Nanobody mutations against an actinomycete N-acetyltransferase

Target, an N-acetyltransferase from an Actinomycetes bacterium: MTQAEQVQHVPERSRFELACTGGPAVLTYVRTGDRVVLDHTLVPAACEGQGLGSALARAALTWASQEGLVVVPQCWFVRGWIERHHGEIALTTA

Starting nanobody, numbered sequentially along the chain: QVQLQESGGGLVQAGGSLRLSCTVSGRTVSYSLLGWFRQAAGKGREFVAAMFWRYDIEYHTDSVKGRFTISKDSAKNTMYLQMNSLKPEDTAVYYCAHSSASSSSVSEAFFINWGQGTQVTVSS

Nothing here has been measured, and all structures and effects on binding are computed predictions.

Trial 1. The starting nanobody, the first incumbent, receives Y59L in CDR2 and S102A, S103L and S104H in CDR3. Y59 rests against target G23, P24, L42 and P44 and hydrogen-bonds to the P24 backbone, while the serines lie along target T41, C75 and W76. The result is a predicted loss. The variant has no reliable pose, so the cause is uncertain, but it gives up a hydroxyl at every mutated site.

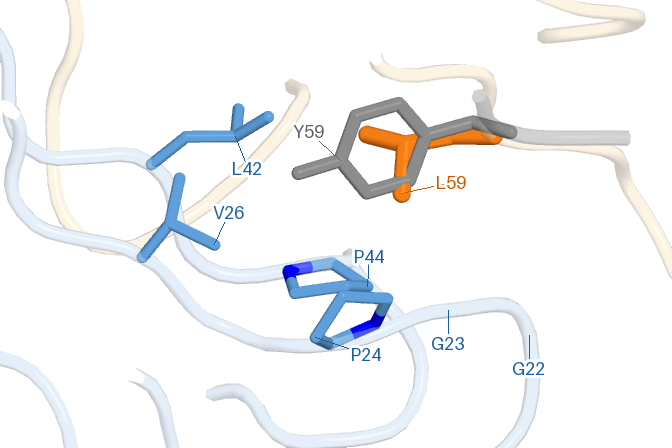
Y59L near target P24, L42 and P44, with the old side chain gray, the new one orange and target residues blue. Only one of the repeated predictions is pictured each time, with dashes for its possible hydrogen bonds; the discussion ignores those that don't recur across predictions.

Trial 2. F52Q, I57V and Y59L alter CDR2, and S104P alters CDR3. F52 contacts target H40 and L42, I57 covers target R15, P24 and V26, Y59 sits by target P24, and S104 pairs its backbone with that of target T41. The combination is expected to hurt, and it finds no convincing placement. Plausible causes include reduced hydrophobic cover and proline's lack of a backbone NH.

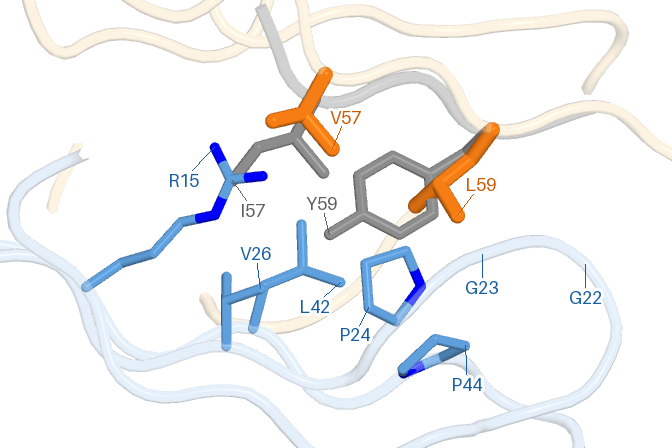
Y59L and I57V, overlaid on the earlier pose, near target R15, P24, V26 and L42.

Trial 3. Y31A in CDR1 accompanies F52H, S102N and S103K. Y31 leans on target V30 and bonds through its backbone to target H40. F52 meets target H40 and L42, and both serines hydrogen-bond with target W76. These mutations are predicted to destabilize the complex. No dependable pose emerges, though the larger polar side chains may fit poorly beside the tryptophan.

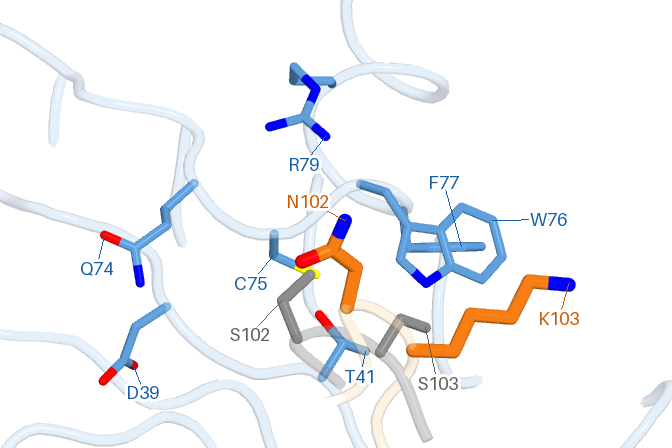
S102N and S103K, overlaid on the earlier pose, near target T41, C75, W76 and F77.

Trial 4. F52I and Y55G both fall in CDR2. F52 lies against target H40 and L42, while Y55 rests on target T28 and hydrogen-bonds with target R15, Y29 and D39. The modelled interface deteriorates, and the docking becomes uncertain. Glycine leaves nothing to cover target T28, although the branched isoleucine could also be responsible.

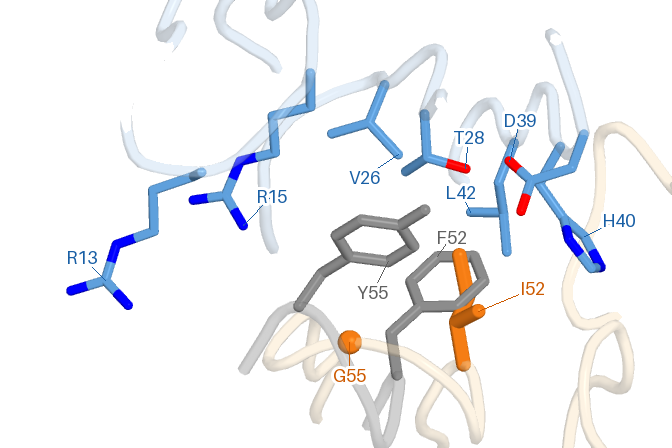
Y55G and F52I near target T28, D39, H40 and L42.

Trial 5. F52L replaces the ring against target H40 and L42, and V106T changes a CDR3 residue that only grazes target L42. The pair brings a large predicted gain and forms the new incumbent. L52 keeps contact with target H40, and T106 hydrogen-bonds to the backbone of target A45. Binder S104 gains a bond to target H40, and binder S105 bonds to the backbone of target V43 and A45, while binder Y55 and A101 lose their backbone bonds to target R15 and H40. The added hydroxyl and smaller hydrophobe may let CDR3 settle better, but their effects cannot be separated.

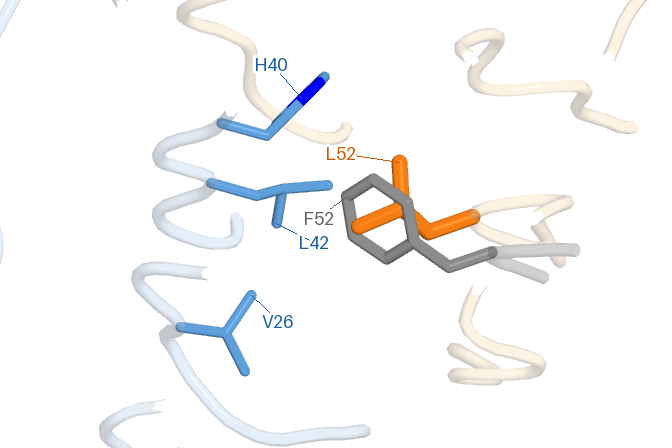
F52L near target V26, H40 and L42.

Trial 6. The mutations are L33P, I57V, A101V and S105Y. L33 in CDR1 contacts target L42, I57 covers target R15, P24 and V26, and A101 brushes target H40. S105 hydrogen-bonds to target E48 and the backbone of target V43 and A45. Together they are expected to hurt badly, and no credible pose remains. Proline may distort CDR1, and tyrosine probably cannot reproduce the serine's short-range bonds.

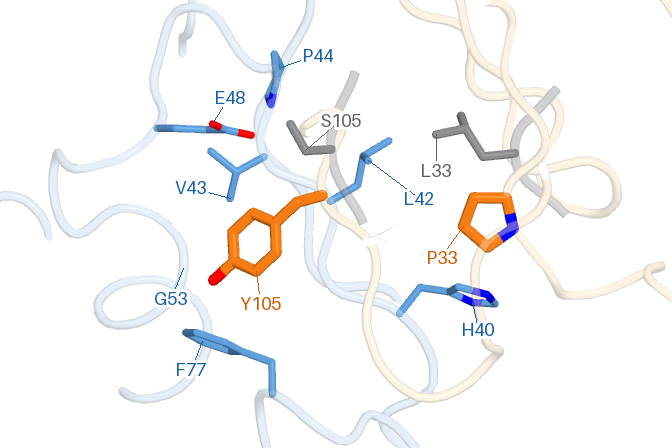
S105Y and L33P near target L42, V43, P44 and E48.

Trial 7. L33V shortens a side chain on target L42, alongside D56E, A109G and F110Y. D56 and A109 make no lasting contact, and F110 only skims target E48. The modelled interface improves, and all four mutations carry forward. V33 still meets target L42, Y110 still skims target E48, and E56 and G109 stay clear of the target. The contacts do not explain the gain.

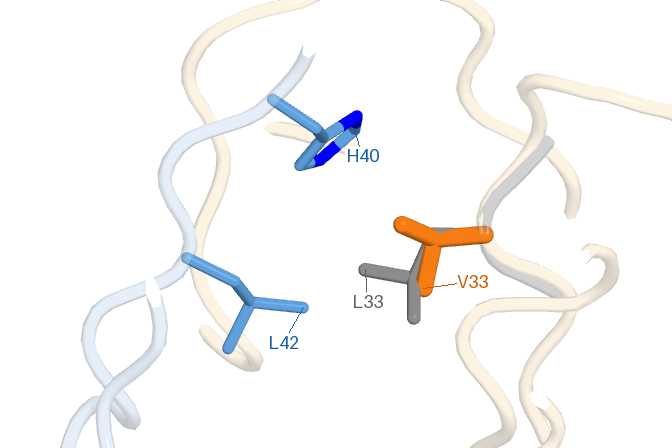
L33V near target H40 and L42.

Trial 8. S105P and Y110V change CDR3, where S105 bonds to target V43, A45 and E48, and Y110 lightly touches target E48. A large predicted loss follows. P105 lies against target L42 and P44 without the serine's hydrogen bonds, and V110 has no lasting contact. Some new contacts form nearby, but binder V33 and Y59 leave target L42, and binder S102 loses its backbone pairing with target T41. Proline probably shifts the loop out of its favored arrangement.

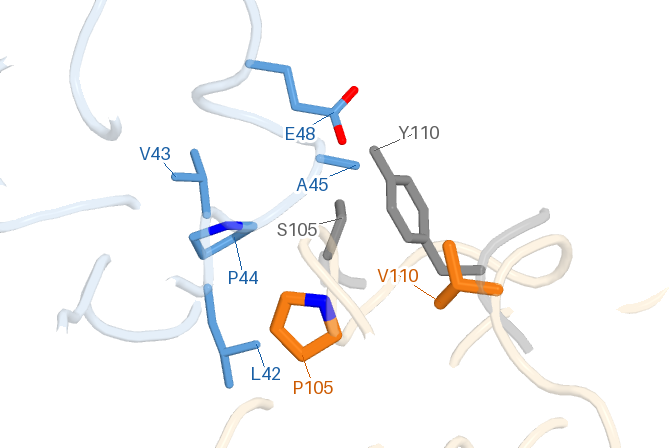
S105P and Y110V near target V43, P44, A45 and E48.

Trial 9. This trial combines Y31E, I57A, E58Y and S107T. Y31 now only grazes target D39 and H40, I57 covers target R15, P24 and V26, E58 brushes target G22 to P24, and S107 bonds to target E48. The set is predicted to destabilize the complex. Y58 and T107 behave like their predecessors, but A57 retains only a faint touch on target R15, and E31 brings negative charge close to target D39. Lost packing and repulsion are both likely contributors.

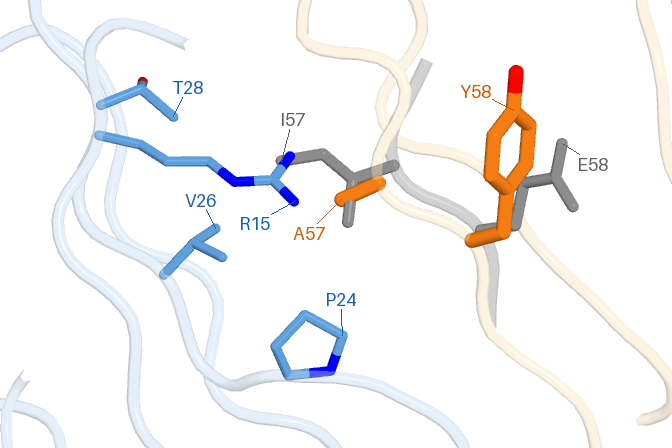
I57A and E58Y near target R15, P24 and V26.

Trial 10. Y55I replaces a tyrosine that lies on target T28 and D39 and hydrogen-bonds to the latter. S103G removes a side chain resting against target W76 and F77. The modelled interface deteriorates sharply. I55 keeps only target T28, and G103 has just a backbone bond to target W76. Binder R54 gains a salt bridge to target D39, but this apparently cannot offset the lost polar group at 55 and lost packing at 103.

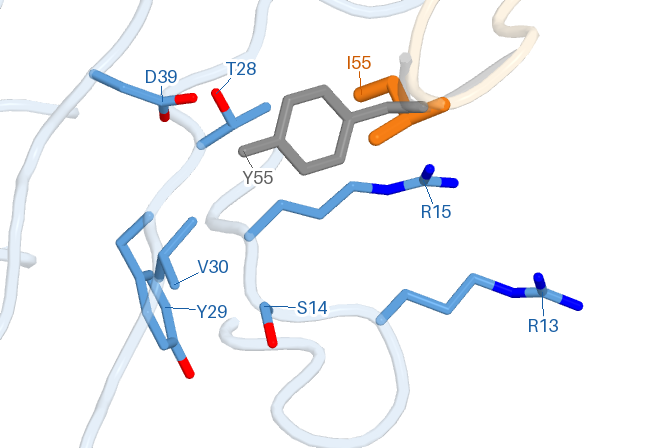
Y55I near target T28, Y29 and D39.

Trial 11. Y31D, Y55Q, A101S and S104G come together. Y31 grazes target D39 and H40, Y55 contacts target T28 and D39, and A101 brushes target H40. S104 bonds to target H40 and pairs its backbone with target T41 and V43. The set is expected to help, and it becomes the incumbent.

Q55 both touches and hydrogen-bonds to target T28, S101 bonds to target W76, G104 preserves the backbone pairing, and D31 only skims target H40. Elsewhere in the binder, R54 forms a salt bridge with target D39, L52 regains target L42, and S103 bonds to the backbone of target T41, though S105 loses its bonds to target V43 and A45. The new polar contacts probably outweigh those lost, but no single mutation can be credited.

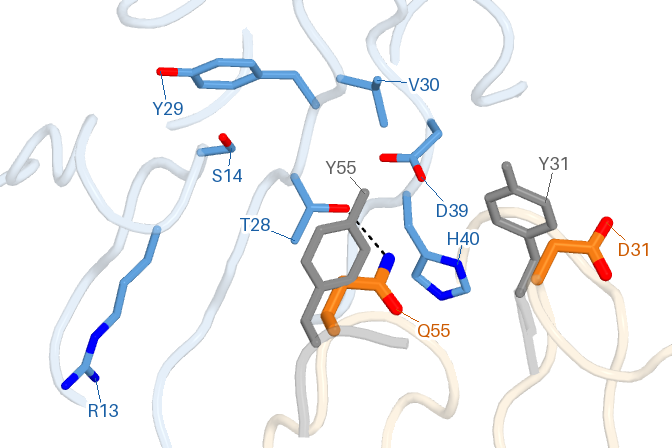
Y55Q and Y31D near target T28, V30, D39 and H40.

Trial 12. I57V trims the side chain over target R15, P24 and V26. S102V replaces a serine that pairs with the backbone of target T41, touches target C75 and bonds to the backbone of target W76. This is a predicted loss. V57 keeps the same partners, whereas V102 lacks the bond to target W76. Binder S101 and S103 also lose that tryptophan, and binder D31 comes close to the like-charged target D39. The hydroxyl at 102 may hold this stretch of CDR3 in place.

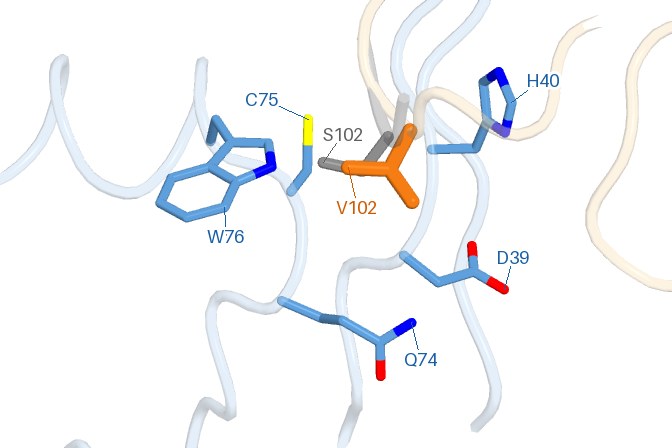
S102V near target H40, C75 and W76.

Trial 13. L52F restores the original ring, together with I57T, Y59R and S107D. L52, I57 and Y59 cover a patch that includes target P24, V26 and L42, while S107 lightly touches target A45 and E48. These mutations are predicted to destabilize the complex severely, leaving no trustworthy pose. Polar side chains probably suit the hydrophobic patch poorly, and D107 may repel target E48.

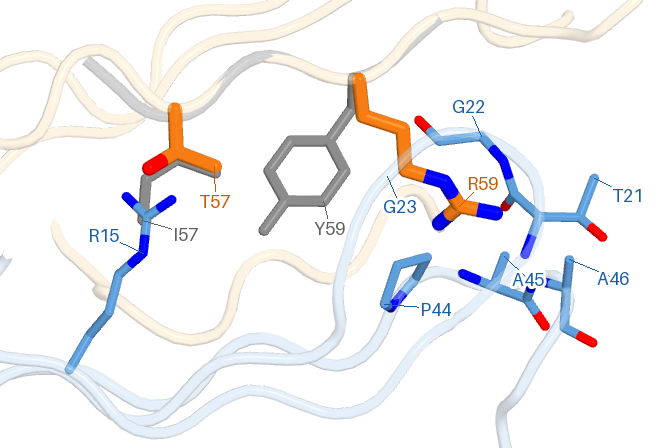
Y59R and I57T, overlaid on the earlier pose, near target R15, G23 and P44.

Trial 14. The mutations are R54F, S102A, S103K and Y110H. R54 forms the salt bridge with target D39, the serines contact target T41 and W76, and Y110 now hydrogen-bonds to target H40. The modelled interface deteriorates greatly. F54 makes no lasting contact, A102 loses the bond to target W76, and H110 only grazes target E48. K103 lies against target T41, W76 and F77 but drops the serine's hydrogen bond. The added packing seems a poor exchange for these polar interactions.

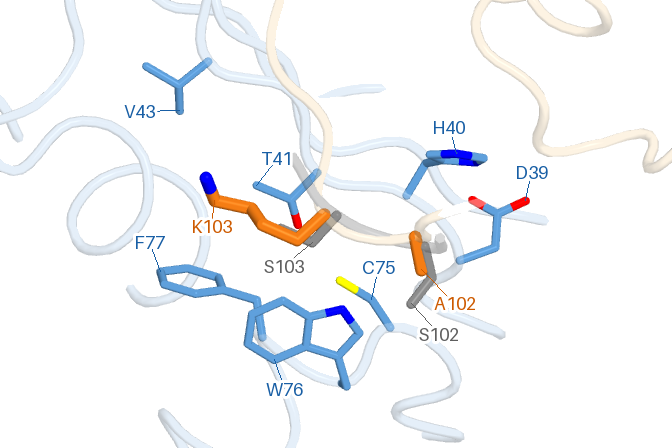
S102A and S103K near target T41, C75, W76 and F77.

Trial 15. L52W, Y59L, S101Y and G104F are tried together. L52 and Y59 both meet target L42, S101 bonds to target W76, and G104 pairs with the backbone of target T41 and V43. The predicted loss is large, and the variant cannot be placed with confidence. The new aromatic rings may crowd the interface, while leucine again gives up the tyrosine's bond to target P24.

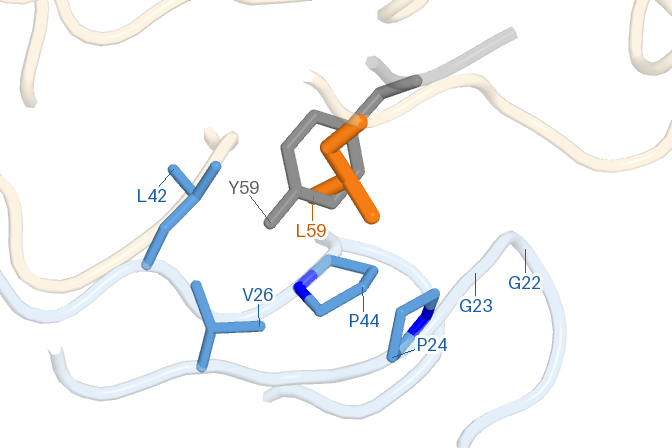
Y59L near target G23, P24, L42 and P44.

Trial 16. Q55Y restores the original tyrosine, alongside D31N, G104A and I112D. Q55 bonds to target T28, D31 skims target H40, G104 pairs with target T41 and V43, and I112 has no lasting contact. The combination is expected to hurt. Y55 bonds to target D39, A104 adds contact with target L42, N31 makes only glancing contacts, and D112 makes none. Binder S105 recovers its bonds to target V43 and A45, but binder R54 loses its salt bridge, L52 leaves target L42, and S103 loses its bond to target T41. Y55 and A104 may be displacing R54 and L52 from their partners.

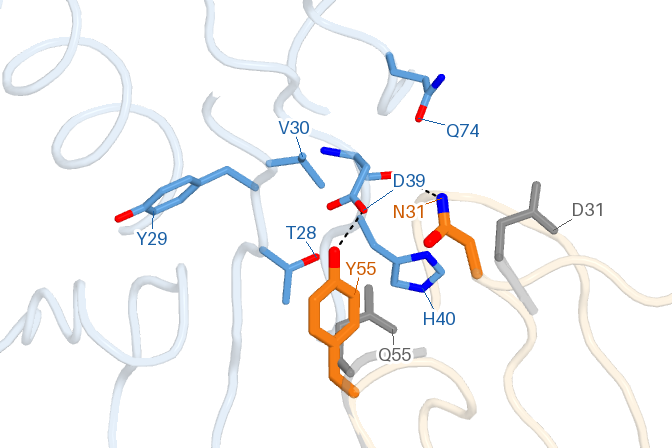
Q55Y and D31N near target T28, D39, H40 and Q74.

Trial 17. R54D, I57Y, Y59F and S102D alter, in turn, the salt bridge to target D39, the cover over target V26, and the residues bonded to the backbone of target P24 and W76. The set is predicted to destabilize the complex strongly, and no reliable pose is found. D54 would face a like charge, and F59 lacks the tyrosine's hydroxyl, but any of the four could contribute.

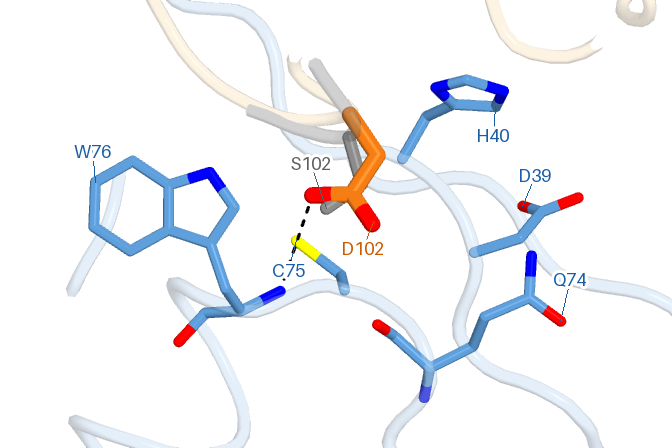
S102D near target D39, C75 and W76.

Trial 18. D31N, Q55Y and G104A return, this time with L34M. As before, D31 skims target H40, Q55 bonds to target T28, and G104 pairs with target T41 and V43. L34 has no lasting contact. The modelled interface deteriorates. N31 gains a backbone bond to target H40, Y55 bonds to target D39, A104 meets target L42, and M34 stays clear. Binder L52 again leaves target L42, and binder S103 again loses its bond to target T41. The salt bridge survives here, so the mutations shared with trial 16 probably do harm even without breaking it.

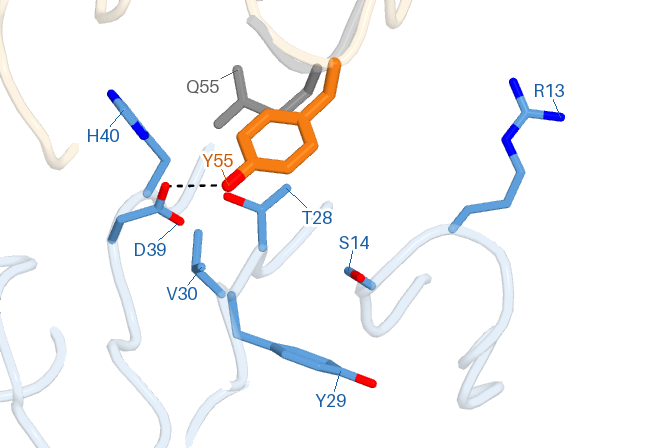
Q55Y near target T28, Y29 and D39.

Trial 19. R54L replaces the partner of target D39, and Y59V replaces the tyrosine spanning target G23, P24, L42 and P44. The pair is expected to hurt greatly. L54 has no lasting contact, and V59 reaches only target V26 and L42. Binder Q55 moves its hydrogen bond from target T28 to D39, and binder V33 and L52 leave target L42. Losing both the salt bridge and the ring probably lets the nanobody shift.

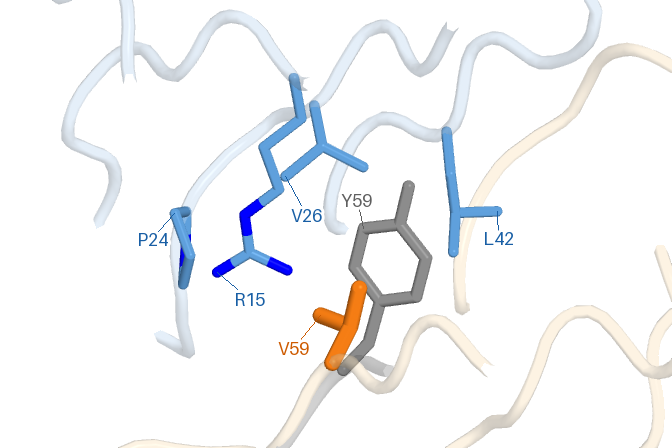
Y59V near target P24, V26 and L42, with the earlier binder overlaid on the new pose.

The best design is the incumbent from trial 11, a large predicted gain over the start with a confidently modelled interface. It carries Y31D, L33V, F52L, Y55Q, D56E, A101S, S104G, V106T, A109G and F110Y.

Final sequence: QVQLQESGGGLVQAGGSLRLSCTVSGRTVSDSVLGWFRQAAGKGREFVAAMLWRQEIEYHTDSVKGRFTISKDSAKNTMYLQMNSLKPEDTAVYYCAHSSSSSGSTSEGYFINWGQGTQVTVSS

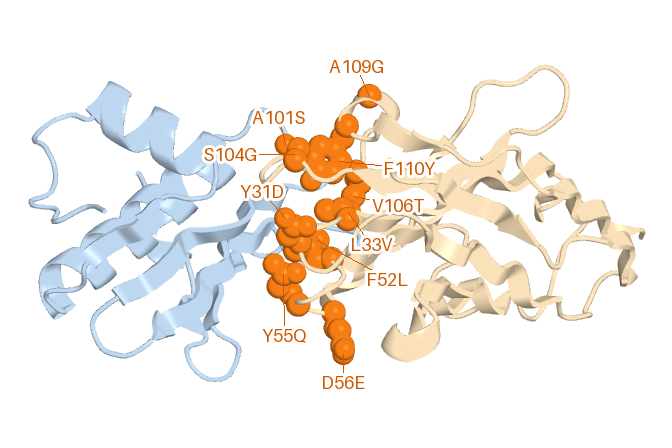
The final complex, with the target pale blue, the binder pale orange and side chains that differ from the start as orange spheres.

The predictions favor hydrophobic cover over target P24, V26, L42 and P44, supplied by binder V33, L52, I57 and Y59. Tyrosine at 59 offers both a broad ring and a hydrogen bond to the target backbone. Every variant replacing I57 or Y59 is a predicted loss, though always in company with other mutations. Beside this patch, the favored binder has a positive charge at 54 for target D39, glutamine at 55 for target T28, and tyrosine at 110 for target H40.

In CDR3, the predictions favor small residues that let the binder backbone pair with target T41 and V43. These are serines at 101 to 103 beside target W76, glycine at 104, and hydroxyl side chains at 105 and 106 for target E48 and A45. They disfavor bulky residues or proline in this stretch, loss of the hydroxyl at 102, large rings at 52, and acidic side chains that reach close to target D39.